Student: Which surface of the target, a bacterial stress responsive A/B barrel domain protein, does this nanobody cover?

The target is: MVNHIVLLKVRANVRPEVVEGLFGELEALRDKIPGITSFTGGPYSGPEGINKGFTHGFIMRFSDAGARDVYMDHPEHEVVKVRLREVLEAGPESLVAFDFEG

The starting nanobody is: EVQLVESGGGLVQAGGSLRLSCAASGFTLGSYVSTWYRQAPGKEREWVAAISRSGGTIYADSVKGRFTISRDNSKNTVYLQMNSLKPEDTAVYYCNVNVLTPAGRPENYWGQGTQVTVSS

The two are predicted to dock like this:
């Protein structure tokens, strides 16, 4: 089981339903790309405010590293990734990806 | 013109082996994810194995350890080696490739399917 965690800095002027729609598209990849076992995501809701500017996050889980590799190369994922980057703050610091097994 | 042609299906006794082939034309198969699906009578089509552009592979639990997906880029062909076949493997097997069109849209291409029948 591979956990793919992504944290995002979404621009303040982006409407919530836009991000909800993009997360819906990510979740729908479960029906289009083999090997995705679960998806969950949403806006930051922590009480401590120590999110370091990240406004949203999601976890995509895969059956194994091969499934994650299939996902990374899949055109259905690439299209959603492009749209997601269009709503982020500029620069490489707007997205952090963290993968681990377990 | 994008085309996928499956071959290699047939009738085989339980415990036997078959090798399916899917030859592609009109695009470079190794640039995309290739997936074998199967559909038994009265059941939903289900994925069986996939191979990524980088060569990473996945298998459905029901076939893991018995089936091997591979690709030969020089022949523009993806294969499914099926060993230790069981009656529950009986299905039409389909080759699928999801291709990014020049317009930037994902599109699924399917072959016509090849029948695999495993007798007990």
């Amino acid at each position: 089981m591979v956990n793919h965690i992504v944290l995002l800095k979404v621009r303040a002027n982006v409407r919530p339903e836009v991000v909800e729609g993009l997360f819906g598209e990510l979740e729908a990849l479960r029906d289009k790309i083999p090997g995705i076992t679960s998806f969950t995501g949403g806006p930051y809701s922590g009480p401590e405010g120590i999110n370091k500017g990240f406004t949203h996050g999601f976890i995509m889980r895969f059956s194994d590293a091969g499934a994650r590799d299939v996902y990374m190369d899949h055109p259905e994922h690439e299209v959603v990734k492009v749209r997601l980057r269009e709503v982020l703050e500029a620069g490489p610091e707007s997205l952090v990806a963290f993968d681990f097994e377990g | 013109e994008v085309q996928l042609v499956e071959s290699g299906g047939g009738l085989v006794q339980a415990g036997g082996s078959l090798r399916l082939s899917c030859a592609a034309s009109g695009f470079t198969l190794g640039s995309y994810v290739s997936t074998w699906y199967r559909q038994a009578p009265g059941k939903e089509r289900e994925w069986v194995a996939a191979i990524s552009r980088s060569g990473g592979t996945i298998y459905a639990d029901s076939v893991k350890g018995r089936f091997t997906i591979s690709r030969d880029n020089s022949k523009n062909t993806v294969y499914l080696q099926m060993n230790s076949l069981k009656p529950e493997d009986t299905a039409v097997y389909y080759c699928n490739v999801n291709v990014l069109t020049p317009a930037g849209r994902p599109e699924n291409y399917w072959g016509q399917g090849t029948q695999v029948t495993v007798s007990s």

Tutor: It covers a mostly helical stretch from Gly66 to Val79, plus the loop around Pro34. The binder's CDR2 lies over the target's Asp69, Val70 and Asp73, while CDR3 meets His74, Pro75, Glu76 and Val79. CDR1 helps cover the middle, and the binder's framework Trp47 rests on the target's Pro34. Numbering runs sequentially along each chain, not by an antibody scheme.

Every structure and binding outcome here is a prediction, with no measured affinity behind it. Each trial mutates the template, meaning the best design so far.

Student: Is a gain, a loss or no change predicted from Val99Ile?

Tutor: A gain, so Ile99 enters the template. This CDR3 position only grazes the target's Pro75 with either side chain. Elsewhere, the binder's Tyr32 loses its contact with Pro75, and its Ser54 loses a backbone hydrogen bond to the target's Asp73. The contacts don't explain the improvement.

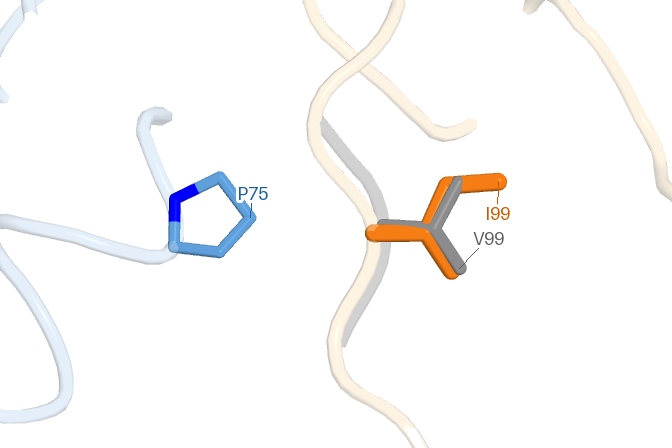
Val99Ile near the target's Pro75, with the old side chain in gray, the new one in orange and target residues in blue. Throughout, dashed lines are the polar contacts of just the one model drawn; the text follows the consensus of the predictions, so the two can differ.

Student: Is the Gly56Ser + Leu100Phe variant expected to bind more tightly than the template?

Tutor: Yes, more tightly, and both mutations carry forward. In CDR2, Gly56 only skims the target's Val70, whereas Ser56 sits against Asp69 and hydrogen-bonds to it. In CDR3, Leu100 covers the target's Pro75, and the larger Phe100 reaches Val79 too. The binder's Tyr32 also returns to Pro75. A hydroxyl suits a carboxylate and an aromatic ring suits a nonpolar patch, but this trial can't divide the credit.

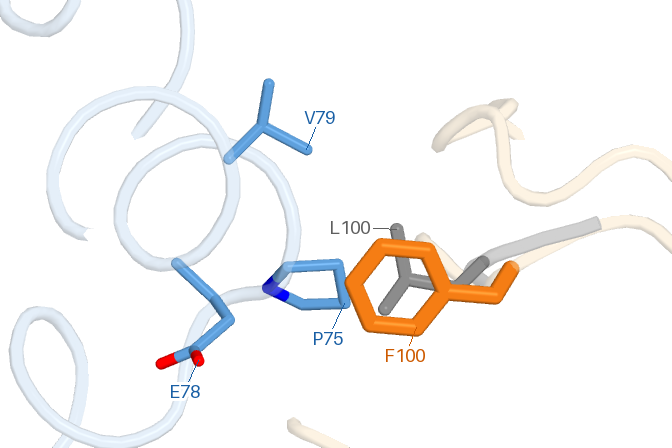
Leu100Phe beside the target's Pro75, Glu78 and Val79.

Student: What's the predicted binding outcome of Asn98Gln?

Tutor: A large reduction, so the template stands. Asn98, in CDR3, lies against the target's His74 and hydrogen-bonds to Glu76. With glutamine, no reliable bound arrangement emerges, so there are no new contacts to read. The amide is the same but sits a carbon farther out, which suggests that the site is strict about length.

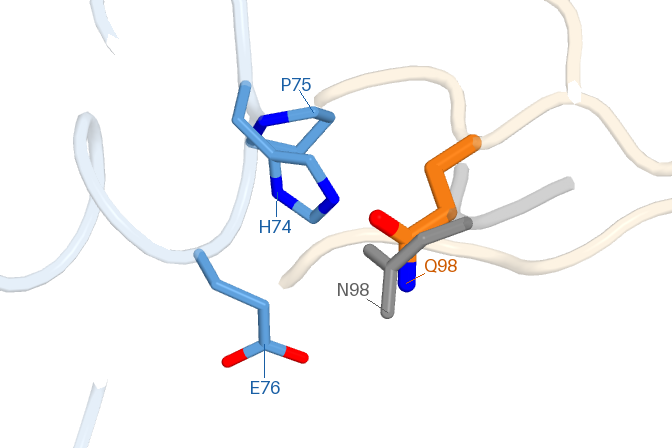
Asn98Gln with the target's His74, Pro75 and Glu76.

Student: Does Arg53Ser give the target a stronger predicted partner than the template?

Tutor: No, a weaker one, and Arg53 stays. This CDR2 arginine holds the target's Asp73 through a salt bridge, close packing and a backbone hydrogen bond. Serine offers only hydrogen bonding, and the binder's Ser52 also slips off the target's Asp69. The likely cost is losing a positive charge beside an acidic side chain.

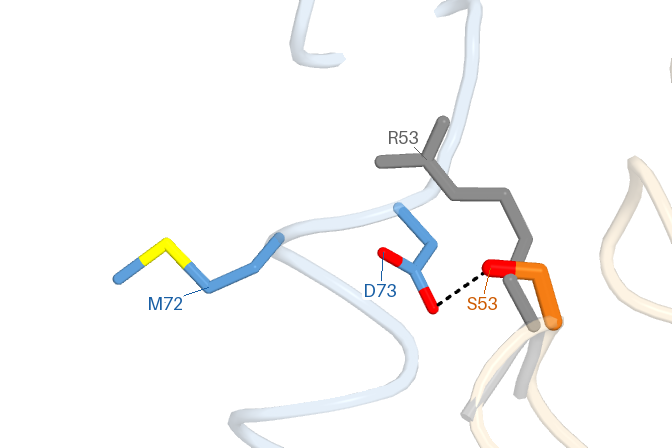
Arg53Ser near the target's Met72 and Asp73.

Student: Claim: the Ser54Arg variant and the template are predicted to bind about equally. True or false?

Tutor: False; the variant is predicted to bind better and becomes the template. Ser54, in CDR2, makes only glancing contact with the target's Asp73. Arg54 forms a salt bridge with it and also lies along Asp69. These aspartates sit about a helical turn apart, making an acidic patch that plausibly welcomes another long, positive side chain.

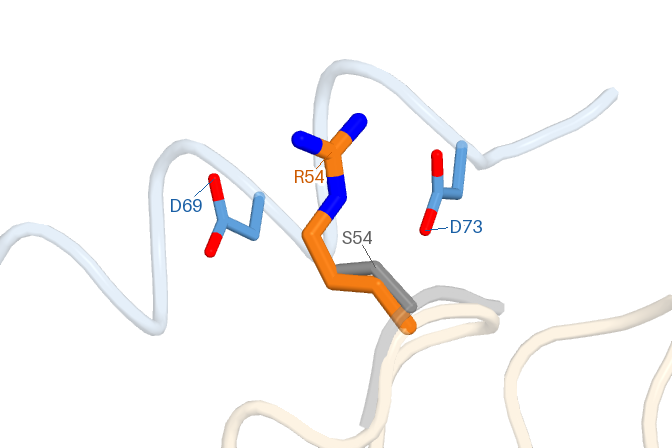
Ser54Arg with the target's Asp69 and Asp73.

Student: Should we expect a gain, a loss or no change from Tyr32Trp?

Tutor: A predicted loss, so Tyr32 remains. Either ring at this CDR1 position rests on the target's Pro75, and the larger one finds no new partner. Meanwhile, the binder's Ser52 and Arg54 lose their packing against the target's Asp69. The extra bulk may shift how the nanobody sits.

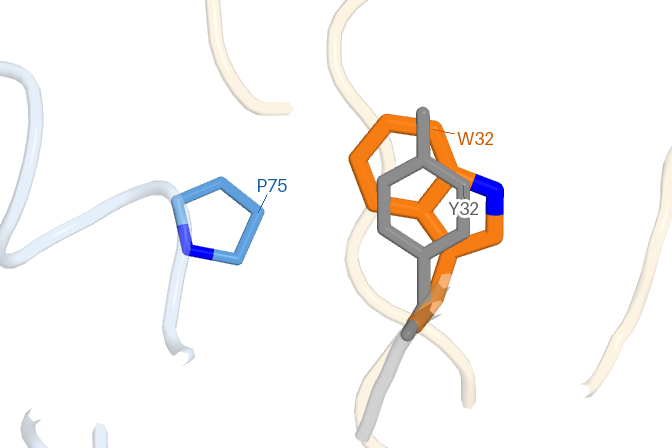
Tyr32Trp beside the target's Pro75.

Student: Does the Asn98Gln + Pro106Val variant bind more tightly than the template in the prediction?

Tutor: No, it is predicted to bind far less tightly, and neither mutation is kept. In the template's CDR3, Asn98 engages the target's His74 and Glu76, while Pro106 nestles against Pro75, Glu76 and Val79. The double mutant has no dependable docked position. Asn98Gln is already very damaging alone, so this says little about the valine.

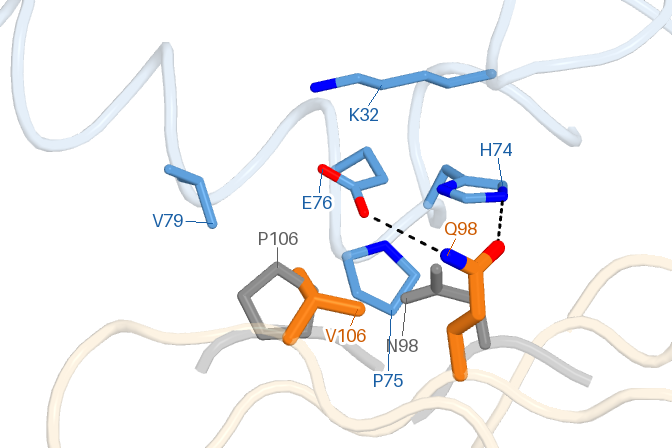
Asn98Gln + Pro106Val with the target's Lys32, His74, Pro75, Glu76 and Val79.

Student: What binding outcome is computed for Ser31Leu?

Tutor: No meaningful shift, and the template keeps Ser31. Neither serine nor leucine at this CDR1 position makes lasting contact with the target. The added hydrophobic surface presumably has nothing to bury itself against.

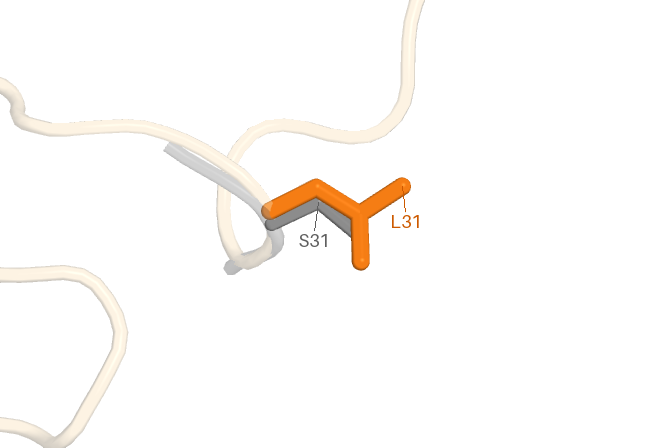
Ser31Leu, with no target residue close enough to be drawn.

Student: Is Pro106Val on its own expected to give the target a stronger partner?

Tutor: No, a much weaker one is predicted, so Pro106 stays. Valine touches the same target residues, Pro75, Glu76 and Val79. However, the binder's Asn98 switches its hydrogen bond from the target's Glu76 to His74, and Arg54 comes off Asp69. Proline restricts the backbone, so it may hold CDR3 in a shape that positions Asn98. Keeping the same neighbours doesn't guarantee the same fit.

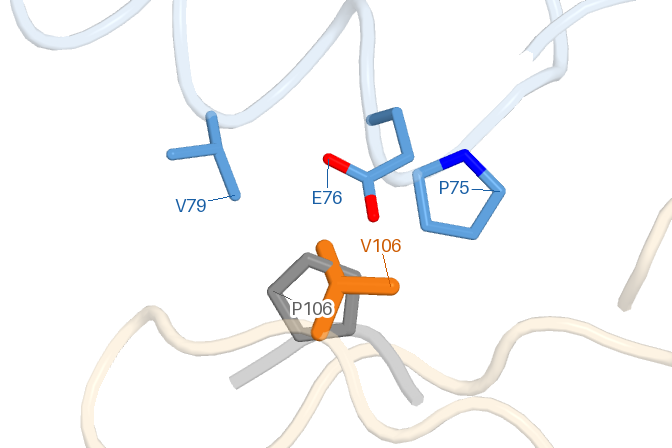
Pro106Val against the target's Pro75, Glu76 and Val79.

Student: Claim: the Ile58Ala variant and the template have about equal predicted binding. True or false?

Tutor: True, about equal, and the template is unchanged. Ile58, in CDR2, spans the target's Pro34, Gly66, Ala67 and Val70, while alanine reaches only Gly66 and Ala67. The binder's Ser52 and Arg54 also lose their packing on Asp69.

New contacts may make up the difference. The binder's Trp47 meets the target's Gly35, its Ala50 meets Val70, and its Lys64 forms a salt bridge with the target's Asp64.

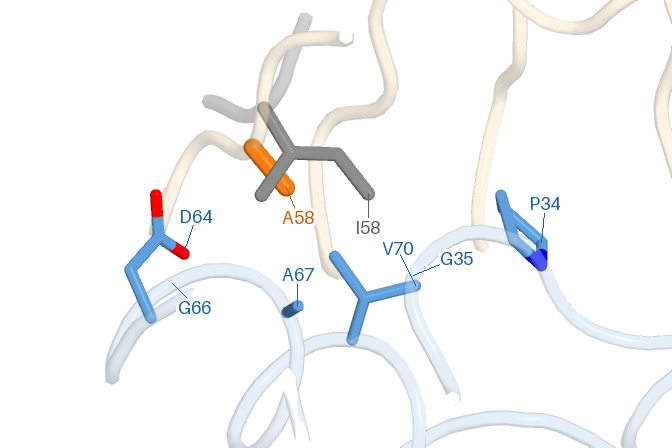
Ile58Ala among the target's Pro34, Gly35, Asp64, Gly66, Ala67 and Val70.

Student: With Arg54 now in the template, does Asn98Gln alone predict a gain, a loss or no change?

Tutor: A large loss, and Asn98 is retained. Where asparagine meets the target's His74 and Glu76, glutamine again leaves the complex without a trustworthy arrangement. The added salt bridge in CDR2 apparently can't compensate for a mismatch in CDR3.

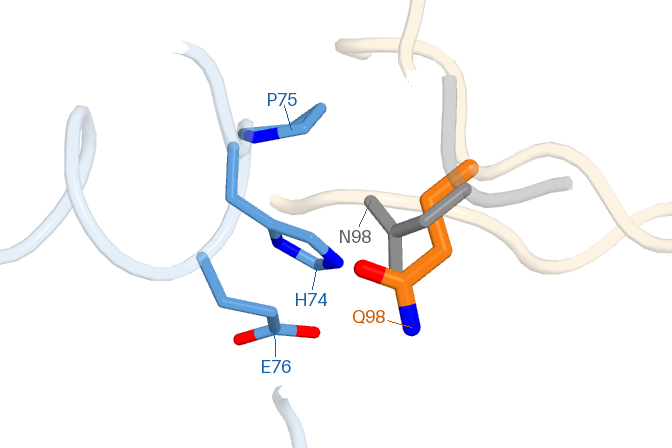
Asn98Gln beside the target's His74, Pro75 and Glu76.

Student: Is the Phe100Asn variant modelled as binding more tightly than the template?

Tutor: No, far less tightly, so Phe100 stays. Its ring covers the target's Pro75 and Val79, whereas asparagine just brushes Pro75. A short, polar amide is a poor match for those hydrocarbon side chains, and the loss of nonpolar cover probably accounts for the drop.

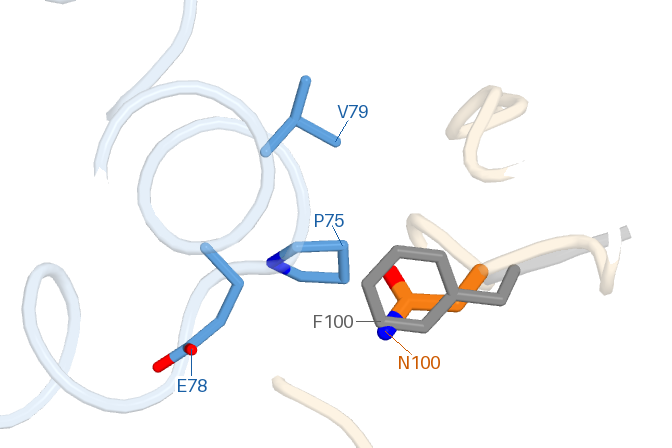
Phe100Asn near the target's Pro75, Glu78 and Val79.

Student: What's the expected binding outcome of Ser56Gly?

Tutor: A reduction, and the template keeps Ser56. Going back to glycine removes the hydrogen bond and packing with the target's Asp69, leaving only faint contact with Asp69 and Val70. The binder's Arg54 loses its packing there too. This reversal isolates one mutation from the earlier pair and shows that the serine contributes to the prediction, probably through its hydroxyl.

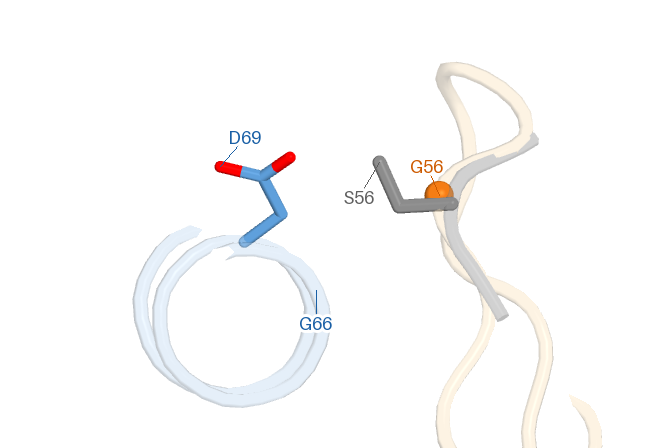
Ser56Gly with the target's Gly66 and Asp69.

Student: Would Ile58His give the target a stronger partner, according to the prediction?

Tutor: No, a far weaker one, so it is set aside. Histidine keeps contact with the target's Gly66 and Ala67, adds Gly35, and hydrogen-bonds to Ser63 and Asp64. It gives up Pro34 and Val70, and the binder's Arg54 leaves Asp69.

Alanine gives up those same contacts at little cost, so their loss alone is no explanation. More likely, a rigid, polar ring fits this largely nonpolar spot badly, despite its new hydrogen bonds.

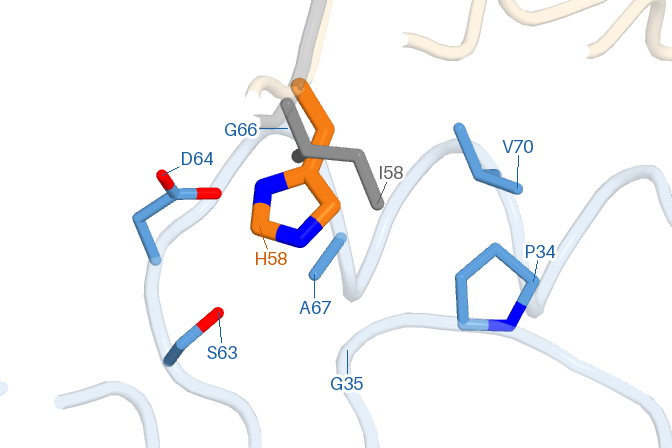
Ile58His among the target's Pro34, Gly35, Ser63, Asp64, Gly66, Ala67 and Val70.

Student: Claim: the Ile58Met variant and the template are expected to bind about equally. True or false?

Tutor: True, about equally, so Ile58 remains. Methionine is flexible and nonpolar, and it covers the target's Pro34, Gly66, Ala67 and Val70 as isoleucine does. The binder's Arg54 loses its packing against Asp69 here too, which suggests that this contact alone doesn't decide an outcome.

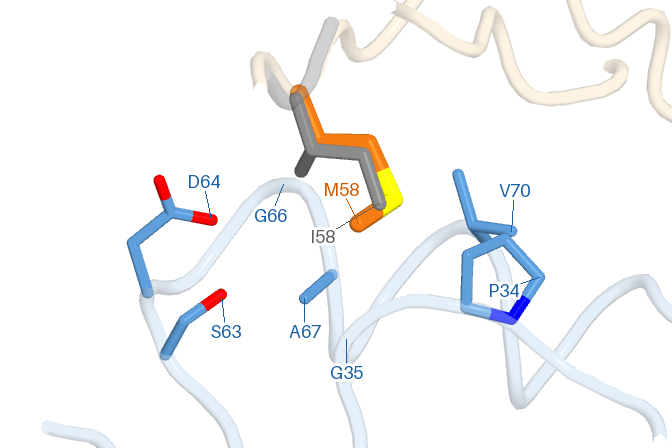
Ile58Met with the target's Pro34, Gly35, Ser63, Asp64, Gly66, Ala67 and Val70.

Student: Is the prediction for Ala50Tyr a gain, a loss or no change?

Tutor: A large loss, and Ala50 stays. This CDR2 alanine lightly touches the target's Pro34 and Val70. With tyrosine, no convincing bound structure emerges. There is probably too little room for a ring, since light contact needn't mean an empty pocket.

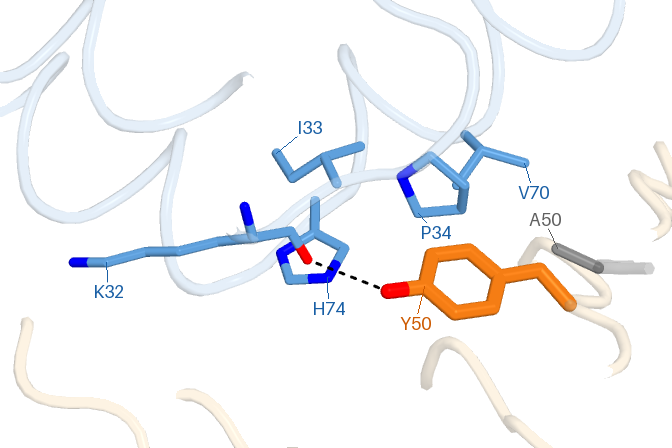
Ala50Tyr near the target's Lys32, Ile33, Pro34, Val70 and His74.

Student: Is the Asn98Asp variant predicted to bind more tightly than the template?

Tutor: No, much less tightly, so the template holds. Asn98's contacts with the target's His74 and Glu76 give way to an uncertain docking. Aspartate has nearly the same shape, but it replaces the amide's hydrogen-bond donor with a negative charge, which would be expected to repel Glu76. Taken with glutamine, this suggests that both length and chemistry matter here.

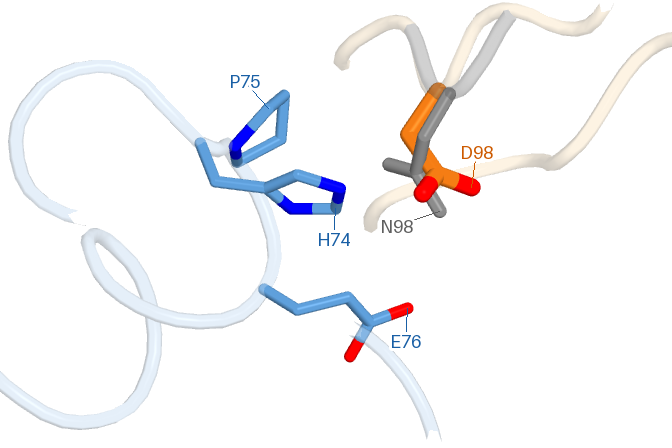
Asn98Asp with the target's His74, Pro75 and Glu76.

Student: What's the modelled binding outcome of Tyr32Trp + Phe100Leu?

Tutor: A reduction, and neither mutation carries forward. Trp32 rests on the target's Pro75 as tyrosine does, while Leu100 keeps Pro75 but falls short of Val79. The binder's Asn98 gains contact with Pro75, but its Ser52 and Arg54 leave Asp69, and Arg53 loses its backbone hydrogen bond to Asp73. Tyr32Trp is unfavorable alone, so the leucine's share is unclear.

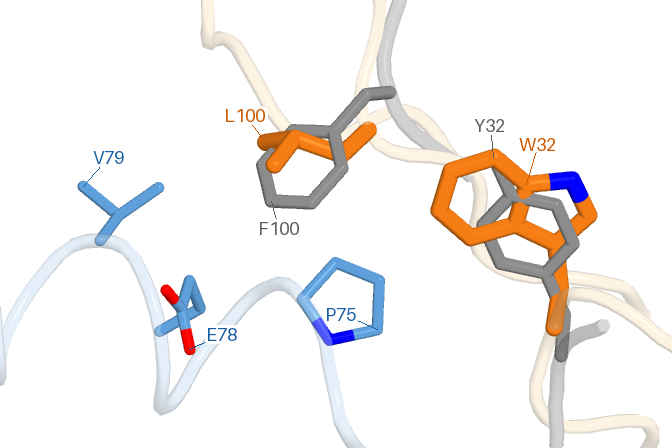
Tyr32Trp + Phe100Leu near the target's Pro75, Glu78 and Val79.

Student: Which design comes out best overall?

Tutor: The template carrying Ser54Arg + Gly56Ser + Val99Ile + Leu100Phe. It is predicted to bind far better than the starting nanobody, and its interface is modelled with confidence.

Its sequence is: EVQLVESGGGLVQAGGSLRLSCAASGFTLGSYVSTWYRQAPGKEREWVAAISRRGSTIYADSVKGRFTISRDNSKNTVYLQMNSLKPEDTAVYYCNVNIFTPAGRPENYWGQGTQVTVSS

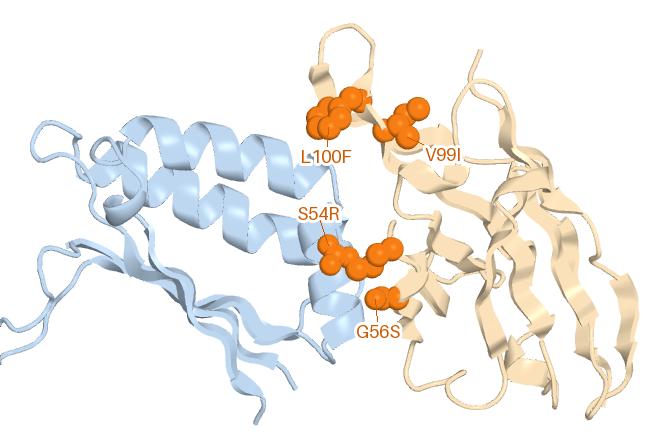
The whole final complex, with the target in pale blue, the binder in pale orange and the side chains that differ from the start as orange spheres.

Student: What does this target want from a binder?

Tutor: At the target's acidic Asp69 and Asp73, the predictions favor positive charge and hydrogen-bond donors, supplied by the binder's Arg53, Arg54 and Ser56. Over the target's Pro75 and Val79, they favor nonpolar cover from Phe100 and Pro106, with Tyr32 alongside. Beside the target's His74 and Glu76, they favor the short, neutral amide of Asn98. They also prefer isoleucine to valine at binder position 99, for no evident reason.

Near the target's Pro34 and Val70, they favor a small residue at binder position 50 and a nonpolar one at 58, where isoleucine, methionine and alanine do about equally well.

They weigh most heavily against lengthening the binder's Asn98 or making it acidic, swapping Pro106 for valine, or placing asparagine at 100, histidine at 58 or tyrosine at 50. Less severely, they disfavor tryptophan at 32 and removing the charge at 53 or the hydroxyl at 56.